# Side-chain choices in a minibinder for a Vibrionales cytochrome c

The starting design is a 63-residue minibinder that rests two helices against a helical face of its target, a cytochrome c from Vibrionales.

Target: MKKLTIALLIAVPMSTIAATEAVDNRQQAFSSIEKLNKQVSSELGNLNTDWQKVEGLSDNLVEHGLILTNSFAVSDKGGKAKEAVWSKPEKFNQLMLQMNQSFIELQQASLEQDKSKAERGLDSANNTCRACHRTYRSRW

Starting design: MSKEDRVMKLYKRMFERMIKKGVEPSIIKQFFDNFVDKEEDDPNSPTKIRMKKLLEDQYEENQ

Computed backbone of the complex, before any changes:
Amino acid sequence: MKKLTIALLIAVPMSTIAATEAVDNRQQAFSSIEKLNKQVSSELGNLNTDWQKVEGLSDNLVEHGLILTNSFAVSDKGGKAKEAVWSKPEKFNQLMLQMNQSFIELQQASLEQDKSKAERGLDSANNTCRACHRTYRSRW
Amino acid sequence: MSKEDRVMKLYKRMFERMIKKGVEPSIIKQFFDNFVDKEEDDPNSPTKIRMKKLLEDQYEENQ
């Protein structure tokens, strides 16, 4: 029995577990954003929108958006292109920038108590979140 | 507080959060360049002028 063979088998499952954790962290951030976006949508649907709550929700959205932005930048080998699924890292960065700008627009709208602006920010954020999720989920 | 002051406070905070998270400097620059381009058809917007100043100050500080 070769120790190298046993170590290889163990390393393969542990490597799969580590890759699964990275995917789970990204999926958790996407799930949190979707949940927070739904809470914002609910508040904007109220007759008397709680703008302080919208501001807090938008702040949390920014935090999760930055987690996603940074998770790609510090993933395996940094900006090295992944051949099959990650063939366009620039597109991912553009989606993340657009999403984060939508969250800032939402936060600005909450301070202005501008429902139309808040709804535009939320719609833009939802569109970019769905595009990013569809494009990058299949690799994991 | 003026509308422009609130906007600048939000973007300054966003810059600080990006730095704290360790976001790649080129991505930070692209984010704020996109804001400057998107915010205005008006090149004389006080918010746009202040944002450019913020970026210039940060690049000097990081040199």

On the binder's first helix, Arg13, Arg17 and Lys21 form salt bridges with an acidic patch, target Asp59 and Glu63. Binder Leu10, Met14 and Met18 lie along a less polar stretch that includes target Leu111, Ile104 and Leu66, while the second helix reaches target Leu97. All structures and binding effects here are computed rather than measured.

Each round makes one mutation in the working design, the best variant so far.

## Round 1: R17L

Q: Binder Arg17 forms salt bridges with target Asp59 and Glu63, hydrogen-bonds to the Asp59 backbone and touches Val62. What does R17L do?

A: Predicted binding is far weaker, and no reliable pose emerges. Leucine is uncharged, so it probably leaves the acidic patch without an important partner.

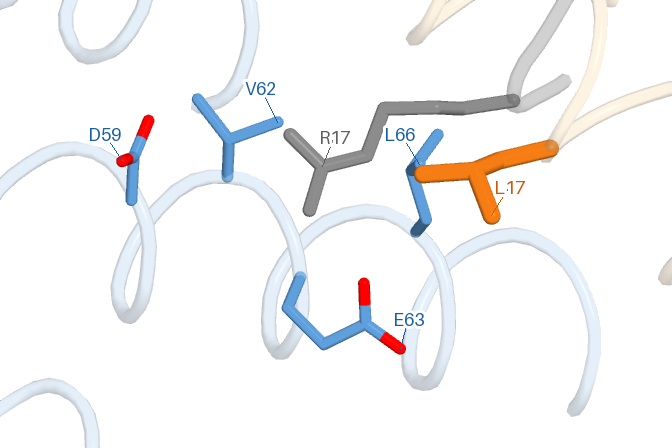
R17L near target Asp59, Val62, Glu63 and Leu66, with the old side chain gray, the new one orange and target residues blue. Only one of the repeated predictions is pictured each time, with dashes for its possible hydrogen bonds; only those that persist from model to model count as bonds in the text.

## Round 2: R17P

Q: How does R17P fare at the same site, where arginine pairs with target Asp59 and Glu63?

A: It is predicted to destabilize the complex greatly, leaving the binder's placement uncertain. Proline removes the charge and may also distort the first helix.

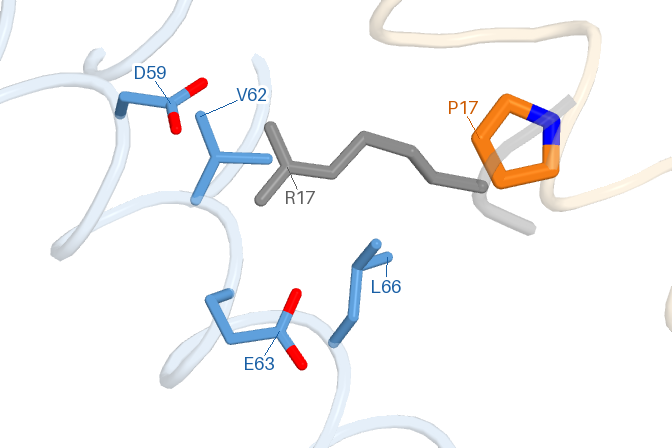
R17P, overlaid on the earlier pose, near target Asp59, Val62, Glu63 and Leu66.

## Round 3: R6V

Q: Early in the first helix, binder Arg6 leans on target Leu111. What follows from R6V?

A: Predicted affinity is higher, and R6V joins the working design. Val6 keeps the contact, and a compact nonpolar group plausibly suits leucine better than a flexible, charged one.

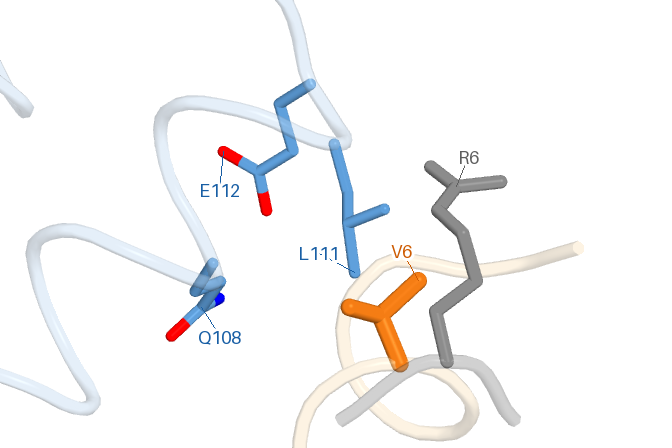
R6V beside target Gln108, Leu111 and Glu112.

## Round 4: L10S

Q: Binder Leu10 lies against target Ile104, Gln107, Gln108 and Leu111. What happens with L10S?

A: Predicted binding is about the same, so leucine stays. Ser10 hydrogen-bonds to target Gln108 and the pose shifts, with binder Arg13 reaching target Glu55. New contacts may offset the lost packing.

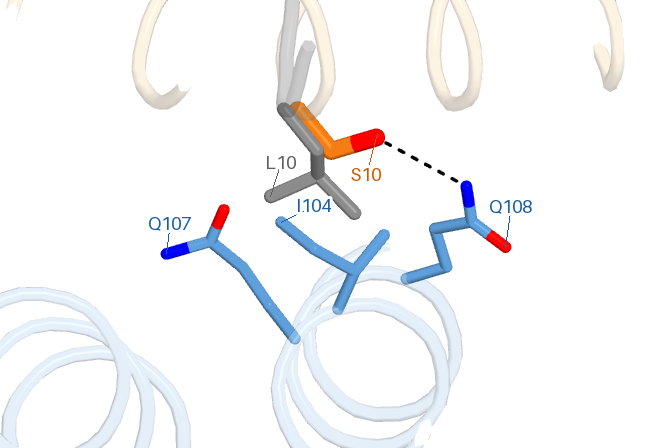
L10S near target Ile104, Gln107 and Gln108, with the old binder overlaid on the new pose.

## Round 5: M18L

Q: Binder Met18, on the first helix, touches target Leu66. What does M18L do?

A: It is predicted to strengthen binding greatly and is carried forward. Leu18 meets target Glu63 as well as Leu66. The pose shifts, giving up some first-helix packing but linking binder Arg13 to target Glu55 and binder Arg17 to target Asn60. Branched leucine may seat the helix better against the acidic patch.

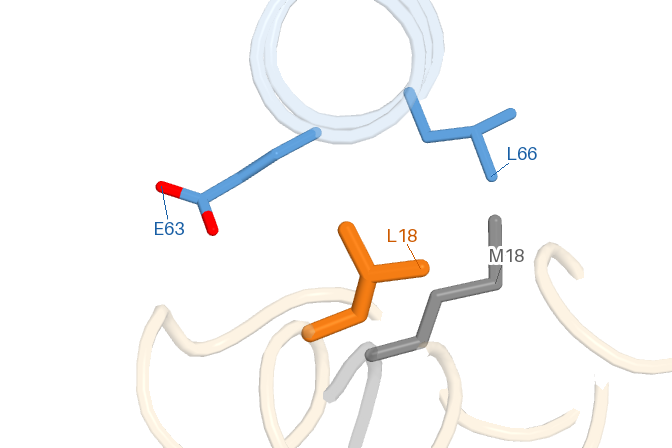
M18L near target Glu63 and Leu66, with the old binder overlaid on the new pose.

## Round 6: V23I

Q: In the binder's loop, Val23 rests on target Ile67 and Asn70. How does V23I fare?

A: Predicted affinity is much lower. Ile23 keeps those contacts, but binder Glu24 loses its backbone hydrogen bond to target Asn70, suggesting that the extra bulk displaces the loop.

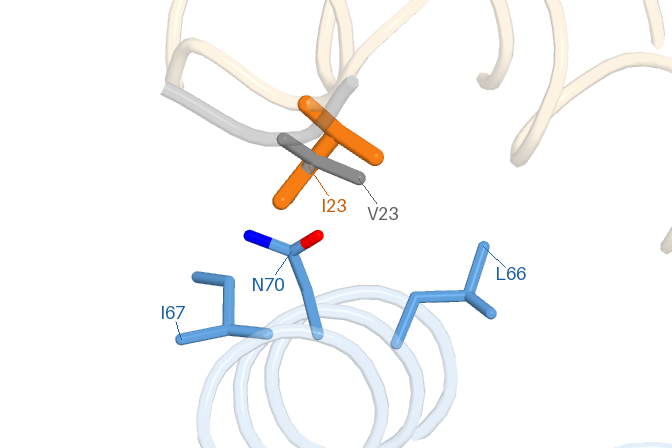
V23I beside target Leu66, Ile67 and Asn70.

## Round 7: R17F

Q: Binder Arg17 now engages target Asp59, Asn60 and Glu63. What is the effect of R17F?

A: The variant is expected to be a far weaker binder, with no dependable pose. The likely reason is that a phenyl ring cannot replace arginine's polar bonds.

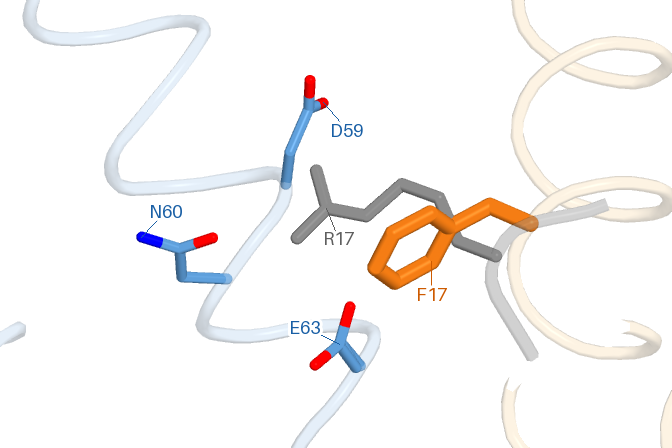
R17F, overlaid on the earlier pose, near target Asp59, Asn60 and Glu63.

## Round 8: E39N

Q: On the second helix, binder Glu39 only grazes target Gln108. What does E39N do?

A: Predicted affinity is essentially unchanged, so glutamate stays. Asn39 has no lasting target contact, although binder Lys3 gains a salt bridge to target Glu112. Position 39 seems peripheral.

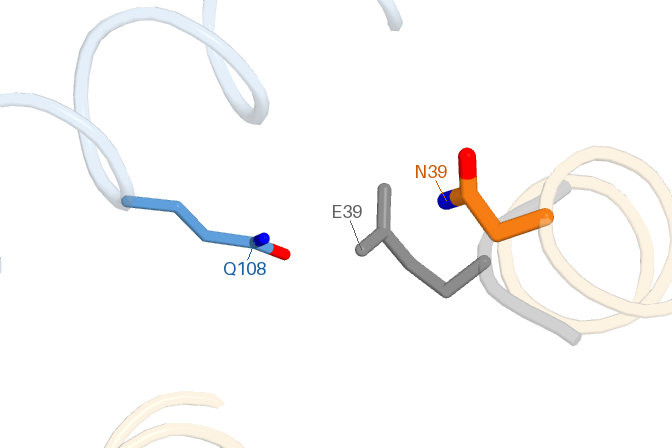
E39N beside target Gln108.

## Round 9: R17Y

Q: R17Y puts a hydroxyl-bearing ring where arginine meets target Asp59, Asn60 and Glu63. What happens?

A: Predicted binding is far weaker, and the binder cannot be placed reliably. Tyrosine can donate a hydrogen bond, but that apparently cannot substitute for positive charge.

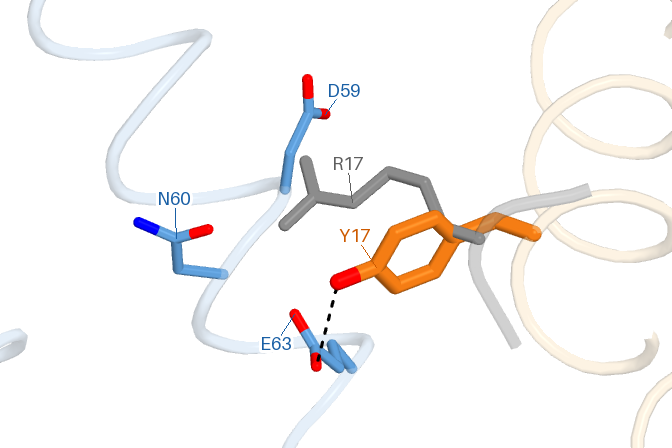
R17Y beside target Asp59, Asn60 and Glu63.

## Round 10: I27L

Q: Binder Ile27, on the second helix, contacts target Asn70. How does I27L compare?

A: Predicted binding holds level, and isoleucine stays. Leu27 touches target Thr69 and Asn70, so the two isomers probably cover this surface about equally well.

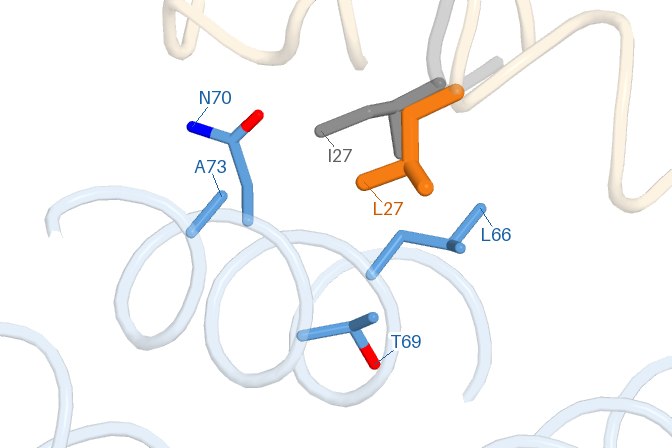
I27L beside target Leu66, Thr69, Asn70 and Ala73.

## Round 11: F32M

Q: Binder Phe32 sits against target Ile104. What follows from F32M?

A: It is predicted to weaken binding. Met32 makes no persistent target contact, perhaps because a flexible chain covers this hydrophobic spot less well than a rigid ring.

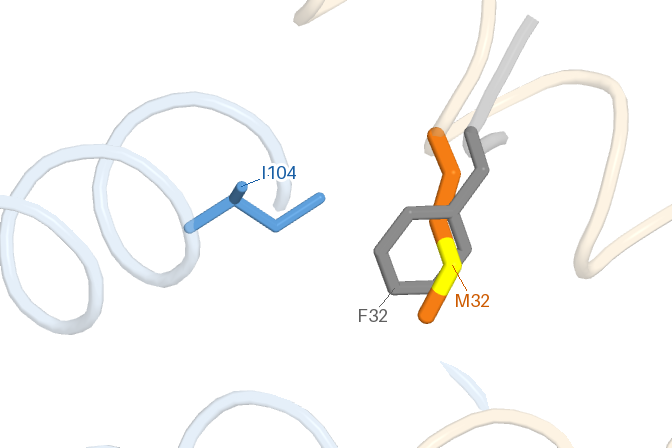
F32M beside target Ile104.

## Round 12: F31A

Q: Next door, binder Phe31 contacts target Leu66, Asn100 and Ile104. What follows from F31A?

A: It is predicted to stabilize the complex and enters the working design. Ala31 touches only target Leu66, while binder Ile27 gains target Thr69. The ring may have crowded the interface, though the contacts alone do not explain the gain.

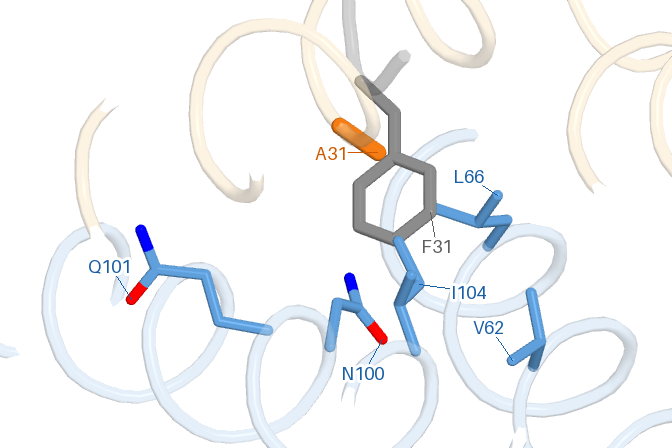
F31A among target Val62, Leu66, Asn100, Gln101 and Ile104.

## Round 13: L10V

Q: Binder Leu10 now touches target Gln107 and Leu111. What does L10V do?

A: Predicted affinity is similar, and leucine remains. Val10 keeps only target Gln107. Together with the serine result, this suggests a tolerant position.

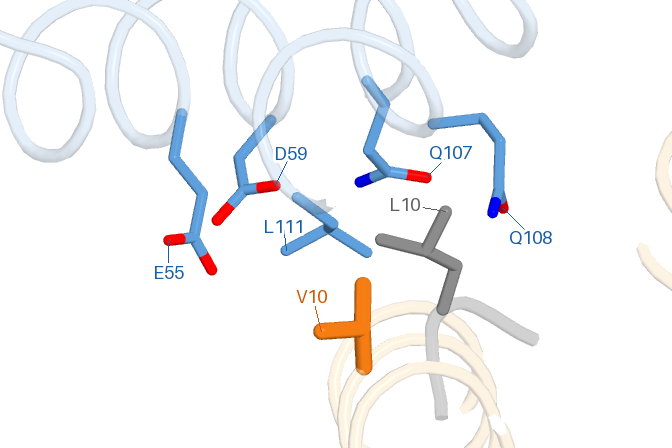
L10V with target Glu55, Asp59, Gln107, Gln108 and Leu111.

## Round 14: R17K

Q: Binder Arg17 still bonds to target Asp59, Asn60 and Glu63. How does R17K fare?

A: Predicted binding is about the same, so arginine stays. Lys17 retains only the salt bridge to target Glu63. Since every uncharged replacement tried fares far worse, charge appears to matter more than arginine's exact bonding pattern.

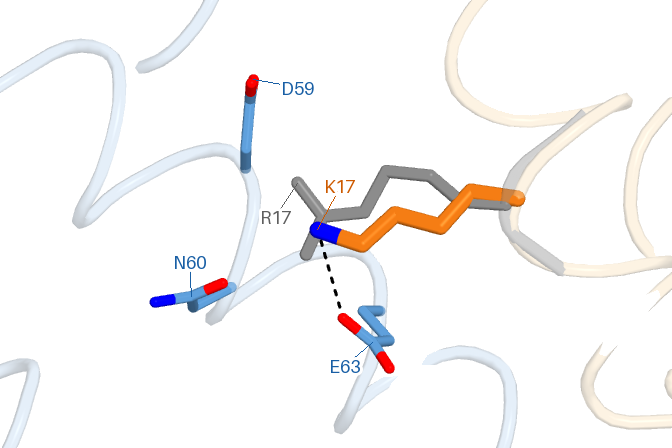
R17K beside target Asp59, Asn60 and Glu63.

## Round 15: K3V

Q: Near the binder's N-terminus, Lys3 brushes target Gln108 and Glu112. What happens with K3V?

A: The variant is expected to bind comparably and is not kept. Val3 only skims target Glu112, so neither side chain is likely to contribute much.

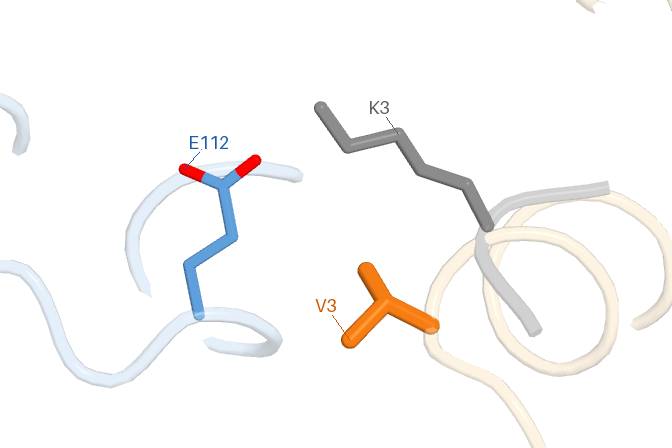
K3V near target Glu112, with the old binder overlaid on the new pose.

## Round 16: K21M

Q: Binder Lys21 lies along target Glu63 and Ile67, forming a salt bridge with the glutamate. What does K21M do?

A: Predicted affinity is far lower, with no trustworthy pose. Methionine has a similar shape but is neutral, which points to the lost salt bridge as the probable cause.

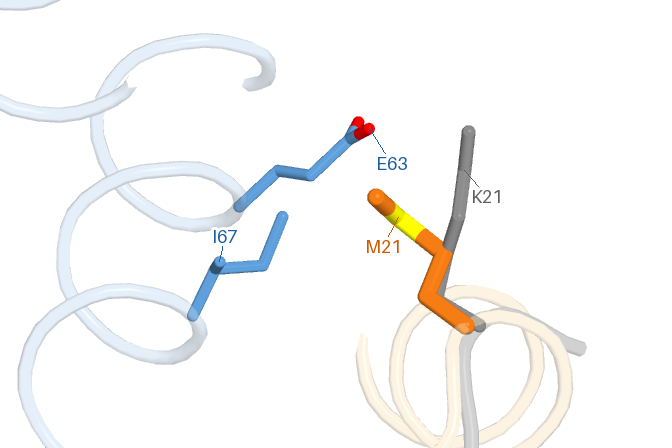
K21M beside target Glu63 and Ile67.

## Round 17: I28L

Q: On the second helix, binder Ile28 makes glancing contact with target Leu66. How does I28L compare?

A: Predicted binding hardly changes, and isoleucine stays. Leu28 is just as marginal. The second helix gains contacts with target Leu97 and Gln101 while binder Met14 loses target Asp59, changes that may cancel.

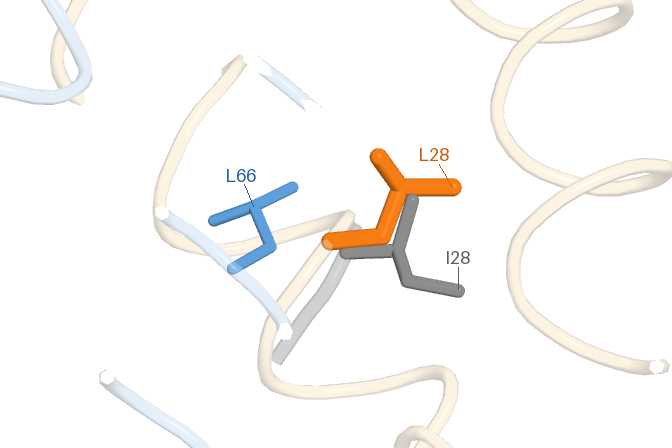
I28L beside target Leu66.

## What this target wants from a binder

The best-ranked variant carries R6V, M18L and F31A, and its predicted binding is far stronger than the starting design's.

Final design: MSKEDVVMKLYKRMFERLIKKGVEPSIIKQAFDNFVDKEEDDPNSPTKIRMKKLLEDQYEENQ

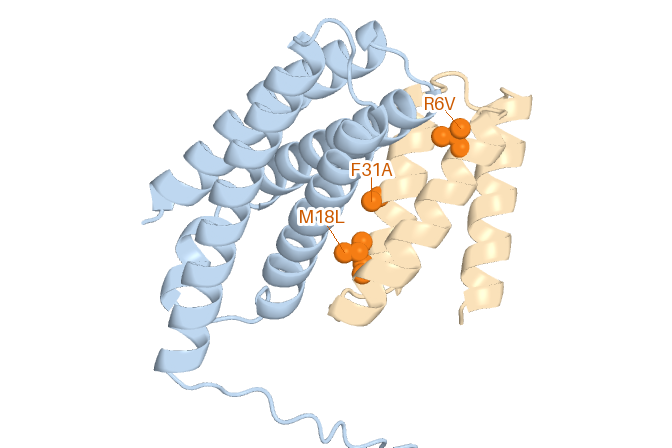
The final complex, with the target pale blue, the binder pale orange and side chains that differ from the start as orange spheres.

Above all, the predictions favor positive charge facing the target's acidic patch: arginine or lysine at binder position 17, and lysine at 21. Binder Arg13 also pairs with target Glu55 and Asp59, although no round tests it.

Around these charges, the predictions favor nonpolar side chains of suitable size: binder Leu18 and a small Ala31 against target Leu66, binder Val6 against target Leu111, and binder Phe32 against target Ile104. In the loop, binder Val23 fits against target Ile67 and Asn70. Binder positions 3, 10, 27, 28 and 39 tolerate the substitutions tried.

The changes to avoid, as modelled, are removing the charge at binder position 17 or 21, enlarging Val23 to isoleucine, and trading the Phe32 ring for methionine.